# Designing a nanobody against a putative Paracoccaceae kinase

Our target is a putative kinase from Paracoccaceae, and the sequence we work with may be a single domain of it. The site is a helical surface where methionines and phenylalanines lie among acidic side chains.

Here is the target: MIDWTQVDEMKLEMGTGFNEVVSMFLDEVGEVIARLESGADPETLGADLHFLKGATLNLGFSDFADMCESGERLVQQDRGDAVDIDALLVCYRASREVFCARLALNAA

And here is the starting binder, a nanobody: DVQLVESGGGLVQPGGSLRLSCAYSGSVLLIKRMDWYRQAPGKERELVAGIEIGDGDEADSTNYADSVKGRFTISRDSAKNTVYLQMNSLKPEDTAVYYCNAELSYRYWGRSYWGQGTQVTVSS

Predicted structure:
Amino acid sequence: MIDWTQVDEMKLEMGTGFNEVVSMFLDEVGEVIARLESGADPETLGADLHFLKGATLNLGFSDFADMCESGERLVQQDRGDAVDIDALLVCYRASREVFCARLALNAA
Amino acid sequence: DVQLVESGGGLVQPGGSLRLSCAYSGSVLLIKRMDWYRQAPGKERELVAGIEIGDGDEADSTNYADSVKGRFTISRDSAKNTVYLQMNSLKPEDTAVYYCNAELSYRYWGRSYWGQGTQVTVSS
């Protein structure tokens, strides 16, 4: 679900800036997720999935990023209506929960 | 999020000088370069000058459009989180809205952020 090696490398690279960078990615991703929750727009879905893939790979959300990539391929094939938005949202919420719980334990 | 606020624009006579400032704030650690663009009425936005942010002990690297080379200087004060564009020997052709741009990237992700722009008018 989470590639913790990716997260550990970010922490080493960012040092004291790690929490700020993580918060920025979570906020940017959250805005796009909120749009998907309100209803996917066929004109923006491909771009949104591409954005989510890149940003969440940096957070180590490897399972979610794979779903975004698969959805992006469907949009490229004119099959954006086949993208399972509900499954994407379930995976995102599960990934975020595990990620934030682990970060809270590491800060304690 | 990165916020960019330009200032220092105004009306100046040909041959005059102005210094533009772009104050940046927010997630500044991911900024890889800062650029100044300009857009004259009815024209496409064009790159004027750019500065690549040095990493660690590396110095910043700058580049300029041919039309401004030798007249404009881009610089950065990292303590103030501000990028400057010193514009000397101004010409009427330099009249435009000047925009600050920050390019952020990290591994699989990248994004550009833009300021609202500041008007520069060079008129006799």
């Amino acid at each position: 679900m989470i590639d913790w090696t990716q997260v550990d490398e970010m922490k080493l690279e960012m040092g004291t800036g790690f929490n700020e960078v993580v918060s920025m990615f979570l906020d940017e991703v959250g805005e796009v997720i909120a749009r998907l929750e309100s209803g996917a727009d066929p004109e923006t879905l491909g771009a949104d999935l591409h954005f989510l893939k890149g940003a969440t790979l940096n957070l180590g959300f490897s399972d979610f990023a794979d779903m975004c990539e698969s959805g992006e391929r469907l949009v490229q094939q004119d099959r954006g209506d086949a993208v399972d938005i509900d499954a994407l949202l379930v995976c995102y919420r599960a990934s975020r929960e595990v990620f934030c719980a682990r970060l809270a334990l590491n800060a304690a | 999020d990165v916020q960019l606020v330009e200032s220092g624009g105004g009306l100046v006579q040909p041959g005059g000088s102005l210094r533009l400032s772009c104050a940046y704030s927010g997630s500044v650690l991911l900024i890889k370069r800062m650029d100044w663009y300009r857009q004259a009425p009815g024209k496409e936005r064009e790159l004027v000058a750019g500065i690549e942010i040095g990493d660690g002990d590396e110095a910043d690297s700058t580049n300029y459009a041919d039309s401004v080379k030798g007249r404009f200087t881009i610089s950065r004060d990292s303590a103030k989180n501000t990028v400057y564009l010193q514009m000397n020997s101004l010409k009427p052709e330099d009249t435009a809205v000047y925009y600050c741009n920050a390019e952020l990237s990290y591994r699989y992700w990248g994004r550009s952020y833009w300021g609202q722009g500041t008007q520069v008018t060079v008129s006799s």

Numbering runs sequentially along each chain and follows no antibody scheme. Every structure and every change in binding here is computed, with nothing measured in the lab.

At the outset, the binder meets the site mainly through CDR1 and CDR3. We compare each variant with the best design so far, the incumbent, and all substitutions are in the binder.

## 1. R107I

The R107I variant, modelled in complex with the target, is seemingly a far weaker binder. In CDR3, R107 forms salt bridges with the target's E9 and E13 and a hydrogen bond to Q6. Isoleucine can do neither, and the variant finds no reliable placement on the target. We can infer that this acidic patch wants a positive partner.

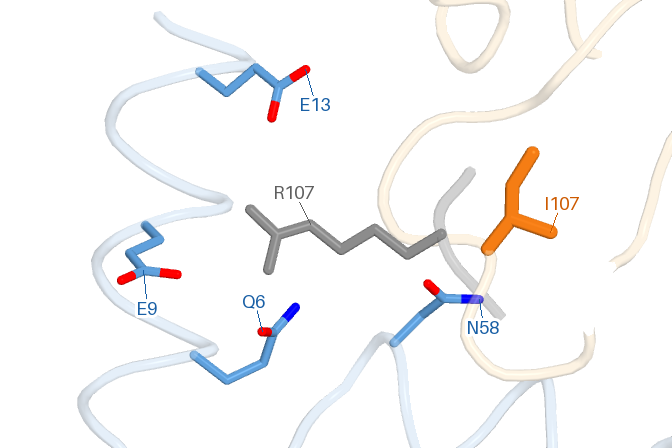
R107I near the target's Q6, E9, E13 and N58, with the old side chain gray, the new one orange and target residues blue. Each close-up shows one of several predicted models, with close polar atoms joined by dashes; the discussion ignores those that don't recur across predictions.

## 2. R111H

With R111H, the binder is predicted to bind more tightly. This CDR3 position gives up a salt bridge with the target's E28 and rests against F51 instead, while the binder's W109 gains contact with the target's G54. A compact ring against a phenylalanine may be worth more here than an exposed ion pair. This variant becomes the incumbent.

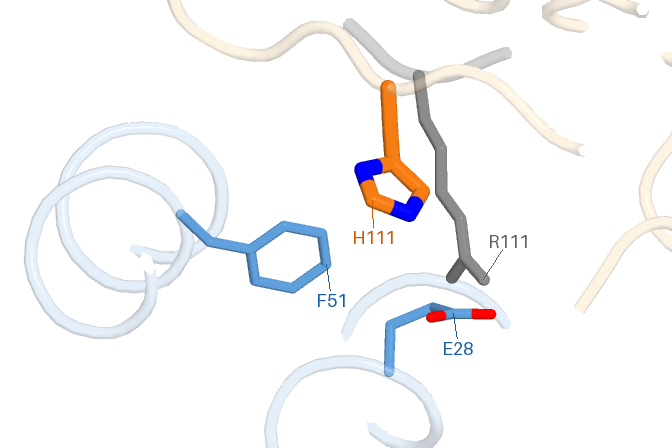
R111H with the target's E28 and F51.

## 3. L30Q

Variant L30Q shows a predicted loss in affinity. L30, in CDR1, nestles among the target's M14, V21, M24 and F25, whereas glutamine makes no lasting contact. The binder's neighboring S27 and L29 also shift their contacts. A polar amide is probably a poor match for so greasy a patch, and we keep leucine.

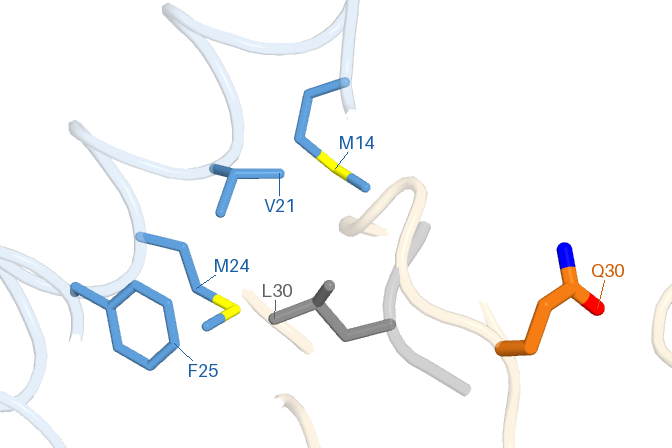
L30Q with the target's M14, V21, M24 and F25.

## 4. D55T, E103D and H111R

For D55T, E103D and H111R together, the computed binding outlook is negative. Position 55 in CDR2 and position 103 in CDR3 have no stable target contact before or after. The restored R111 forms salt bridges with the target's E28 and E31, but its contact with F51 goes, as does that of the binder's W109 with G54. This reverses variant 2, so arginine is the likely cause, though the other substitutions may contribute. The incumbent stands.

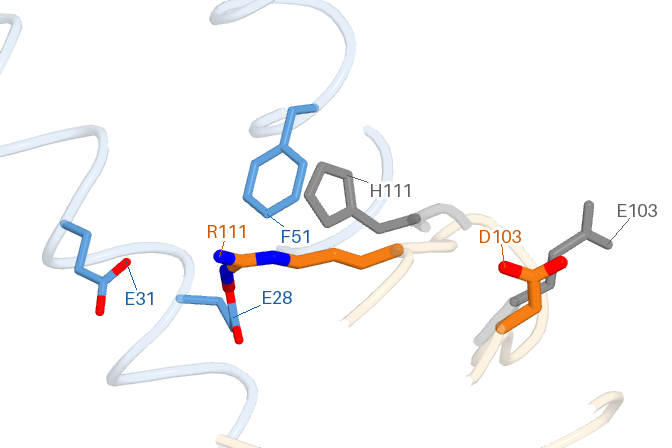
H111R and E103D, with the target's E28, E31 and F51.

## 5. R107K

R107K appears beneficial to predicted binding. Lysine keeps the salt bridges with the target's E9 and E13 while dropping arginine's hydrogen bonds to Q6. Elsewhere, the binder's V2 gains a backbone hydrogen bond to the target's E28, and its S27 moves from M24 to E20. Set beside isoleucine, this suggests that the charge is what matters, and that the slimmer lysine may let the binder settle more comfortably. We carry K107 forward.

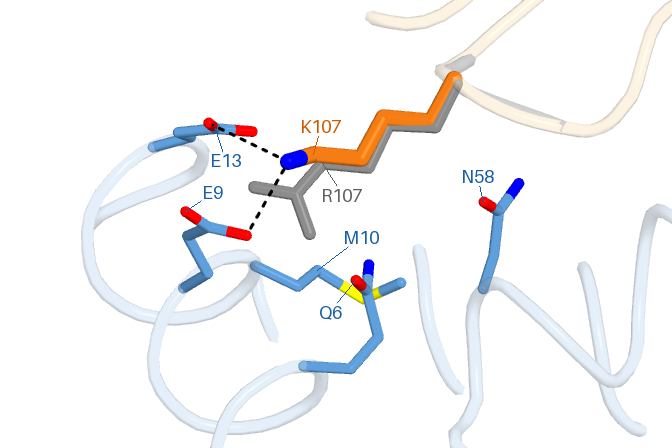
R107K with the target's Q6, E9, M10, E13 and N58.

## 6. S27Y, K107T and W109Y

S27Y, K107T and W109Y are together predicted to be strongly unfavorable. In the incumbent, S27 hydrogen-bonds to the target's E20, K107 pairs with E9 and E13, and W109 lies across M24, F25, F51, G54 and A55. The variant has no dependable pose, so we cannot read new contacts. Losing the charge at 107 echoes variant 1, and a smaller ring at 109 may cover less surface, but we cannot apportion the blame. We keep none of them.

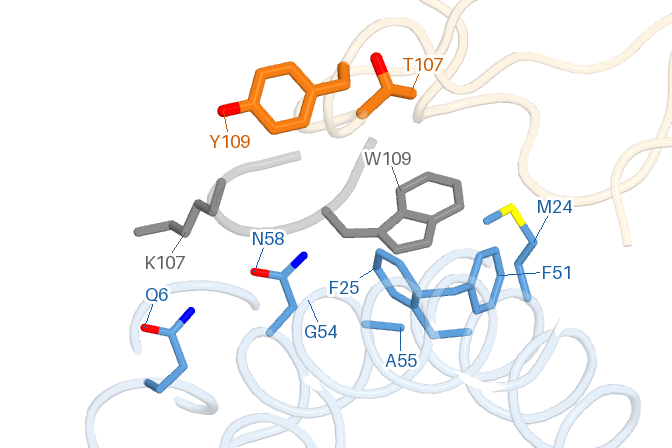
W109Y and K107T laid onto the earlier design's pose, with target residues including Q6, M24, F25, F51 and N58.

## 7. S27P, V28I and K32R

The variant with S27P, V28I and K32R, all in CDR1, is seemingly a stronger binder in the modelled complex. Proline trades serine's hydrogen bond to the target's E20 for packing against E20, V21 and M24. Positions 28 and 32 make no persistent contact in either form. Meanwhile the binder's L29 lets go of the target's G17 and V21, and L30 lets go of F25.

Proline may help by adding nonpolar surface and stiffening the loop, but no variant tests it alone. All three substitutions enter the incumbent.

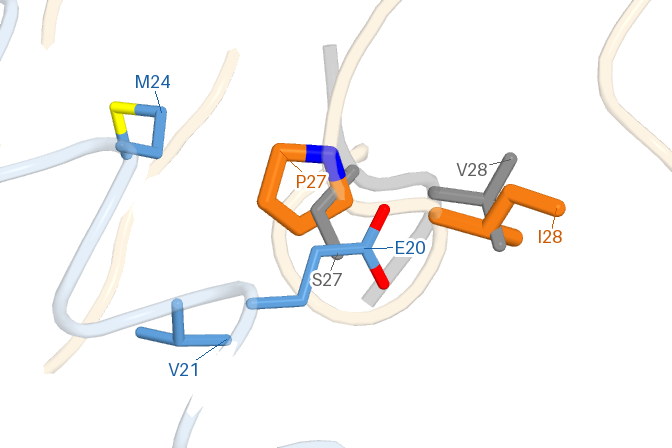
S27P and V28I, with the target's E20, V21 and M24.

## 8. G110S

With G110S, the binder is expected to bind about as tightly as before. Neither glycine nor serine at this CDR3 position engages the target. The binder's L30 regains the target's F25, to no evident benefit. The loop seems to have room for a small side chain, but the incumbent keeps glycine.

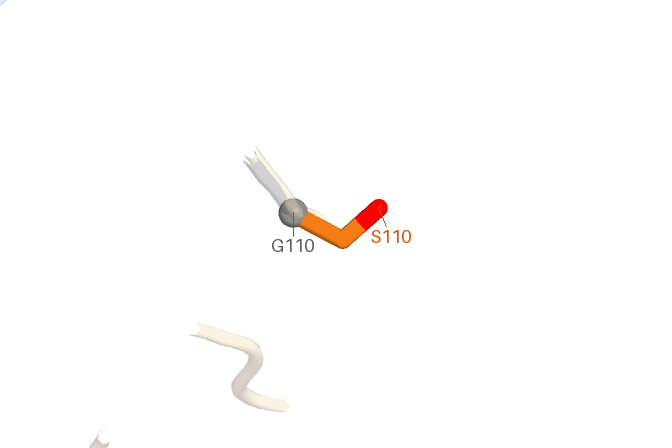
G110S, with no target residue close enough to draw.

## 9. G26L

Variant G26L gives essentially no change in predicted affinity. This CDR1 position only grazes the target's E20, as glycine or as leucine. The binder's Q3 gains a hydrogen bond to the target's E28 and L30 reaches F25, while V2 loses M24. The added bulk apparently finds nothing to fill, and we leave it out.

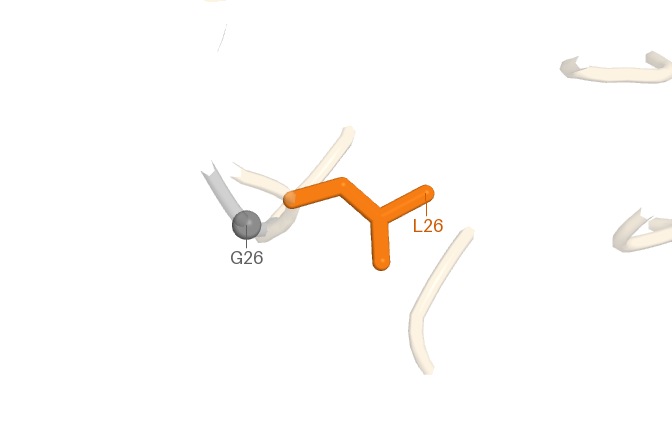
G26L, with no target residue near enough to show.

## 10. E103D

For E103D alone, the computed outlook is neutral. The substitution keeps the negative charge and shortens a CDR3 side chain that has no regular contact with the target either way. That supports our suspicion of H111R in variant 4, although the background has since changed. E103 stays.

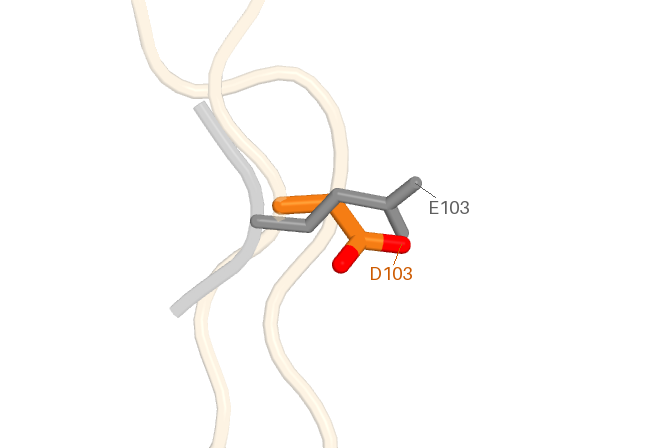
E103D, with no target residue within drawing range.

## 11. G26L, E58Y and G110S

G26L, E58Y and G110S together appear inconsequential for predicted binding. L26 again just brushes the target's E20, while S110 and the CDR2 position 58 form no sustained contact. The binder's D1 moves away from the like charge of the target's E28 and L30 picks up F25, but V2 loses M24. Combining these peripheral changes brings no advantage, so the incumbent remains.

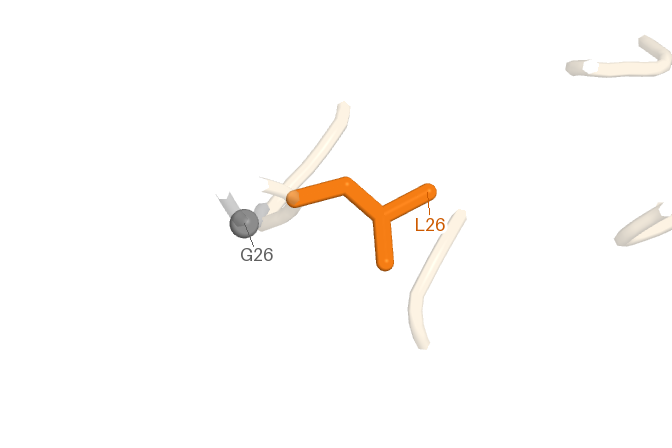
G26L in the combined variant, with no target residue close enough to appear.

## 12. L29A, Y108W and Y113L

L29A, Y108W and Y113L are computed to be highly unfavorable as a set. In CDR1, alanine scarcely reaches the target's M14, which leucine packed against. In CDR3, W108 keeps tyrosine's contacts with the target's G54, L57 and N58 and adds Q6, while L113 loses the hydrogen bond and packing with E28. The binder's H111 also comes off the target's F51.

The losses at 29 and 113 are the more obvious suspects, though the bulkier tryptophan is not cleared. We discard the set.

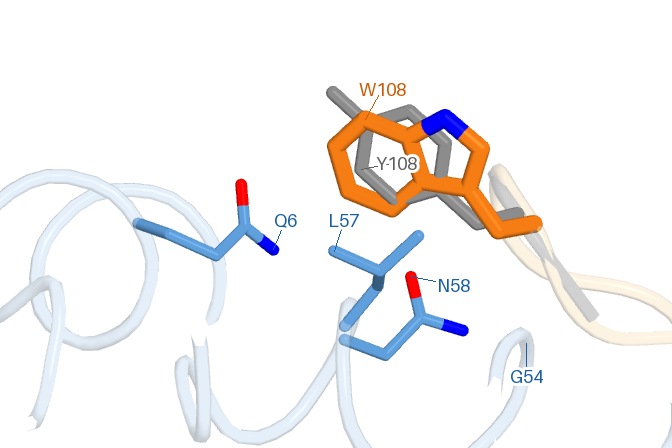
Y108W with the target's Q6, G54, L57 and N58.

## 13. Y106T, K107R and W109Y

Modelled with the target, the variant carrying Y106T, K107R and W109Y is seemingly a much weaker binder. No convincing pose emerges. In the incumbent, Y106 packs against the target's M10, M14, F25 and N58, hydrogen-bonds to E13, and holds N58 through its backbone. Arginine at 107 supported binding in earlier models, so shrinking one or both aromatic residues is the likelier explanation. We retain the incumbent.

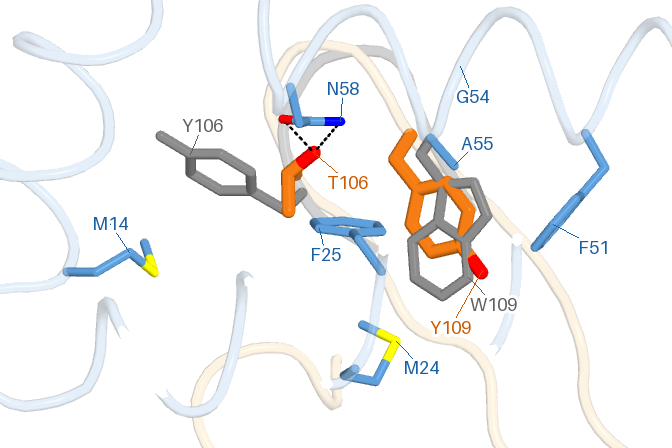
W109Y and Y106T, with target residues including M14, M24, F25, F51 and N58.

## 14. Y106L

With Y106L, the binder is predicted to bind far less tightly. Here we change this CDR3 tyrosine alone, and again the complex cannot be placed with confidence. Leucine is hydrophobic, but it lacks both the flat ring that meets the target's M10, M14 and F25 and the hydroxyl that reaches E13. Nonpolar character alone seems insufficient, so Y106 stays.

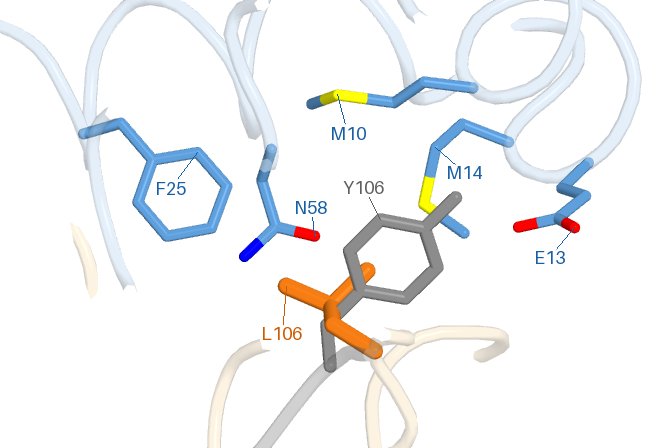
Y106L with the target's M10, E13, M14, F25 and N58.

## 15. P27R, L29F and Y106Q

The variant combining P27R, L29F and Y106Q shows a large predicted loss in affinity. It removes the proline lying against the target's E20, V21 and M24, enlarges the residue on M14, and replaces the ring at 106 with an amide. No trustworthy pose results. Given variant 14, losing tyrosine could be enough, so we learn little about the CDR1 substitutions. None is carried forward.

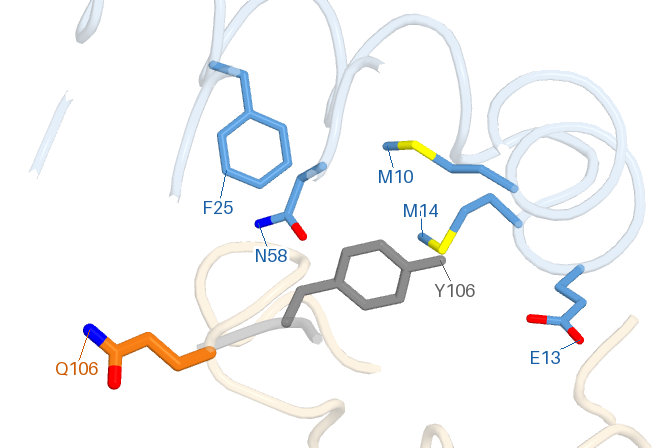
Y106Q with the target's M10, E13, M14, F25 and N58.

## 16. Y108G

For Y108G, the predicted binding outlook is negative. Y108 lies against the target's G54, L57 and N58, with a backbone hydrogen bond to N58. Glycine maintains none of this, even though it has the backbone atoms for that bond. Perhaps the ring both covers the surface and holds this stretch of CDR3 in place. The predicted cost is smaller than at 106, but we keep tyrosine.

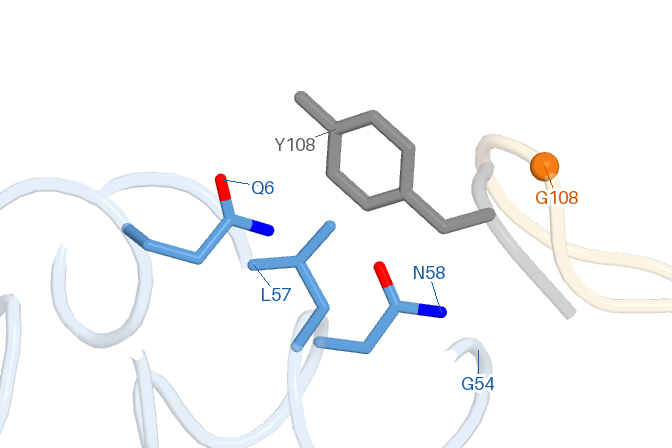
Y108G with the target's Q6, G54, L57 and N58.

## 17. Y113R

Y113R appears severely detrimental to predicted binding. Y113, in CDR3, packs against the target's E28 and hydrogen-bonds to it. We might expect arginine to pair with that glutamate, yet it only skims M24. As with leucine in variant 12, the E28 contact disappears, suggesting that it depends on tyrosine's shape and hydroxyl. The incumbent is unchanged.

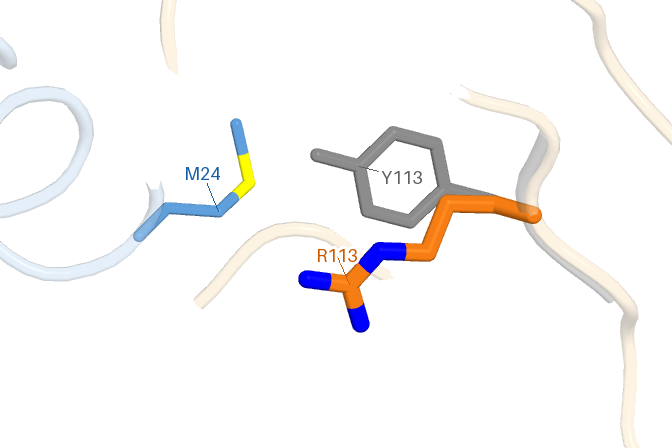
Y113R with the target's M24, the old binder laid onto the new pose.

## What this target wants

The best design overall is variant 7, which carries S27P, V28I, K32R, R107K and R111H. It is predicted to bind far better than the starting nanobody, with a confidently modelled interface.

Its sequence is: DVQLVESGGGLVQPGGSLRLSCAYSGPILLIRRMDWYRQAPGKERELVAGIEIGDGDEADSTNYADSVKGRFTISRDSAKNTVYLQMNSLKPEDTAVYYCNAELSYKYWGHSYWGQGTQVTVSS

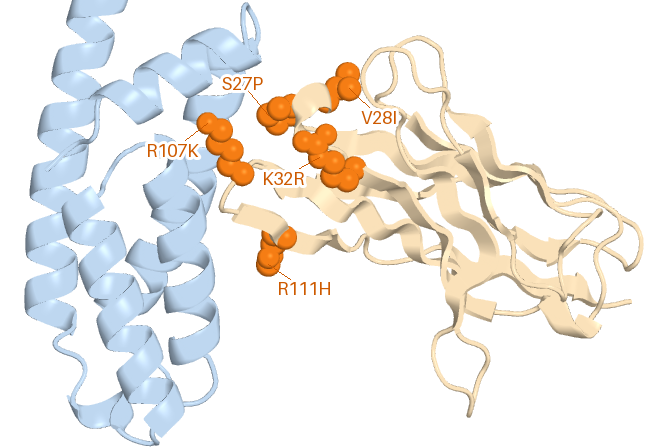
The whole final complex, with the target pale blue, the binder pale orange and side chains that differ from the start as orange spheres.

The predictions favor an interface carried by the aromatic residues of CDR3. They call for tyrosine at 106, against the target's M10, M14 and F25 and bonded to E13, and tyrosine at 113, on E28. They favor a ring at 108, along G54, L57 and N58. W109 spans the patch around M24, F25 and F51 and looks worth keeping, though it is never changed alone.

Charge is favored selectively. Binder position 107 needs a positive side chain for the target's E9 and E13, preferably lysine. At 111, histidine against F51 does better than arginine paired with E28.

In CDR1, the predictions favor leucine at 30, against the target's V21 and M24. P27 and L29 extend that nonpolar surface, although their individual contributions are unresolved. The substitutions tried at binder positions 26, 58, 103 and 110 make little predicted difference.

On this evidence, we should avoid stripping the CDR3 rings, neutralizing 107, making 30 polar, or adding arginine simply because a target glutamate is nearby.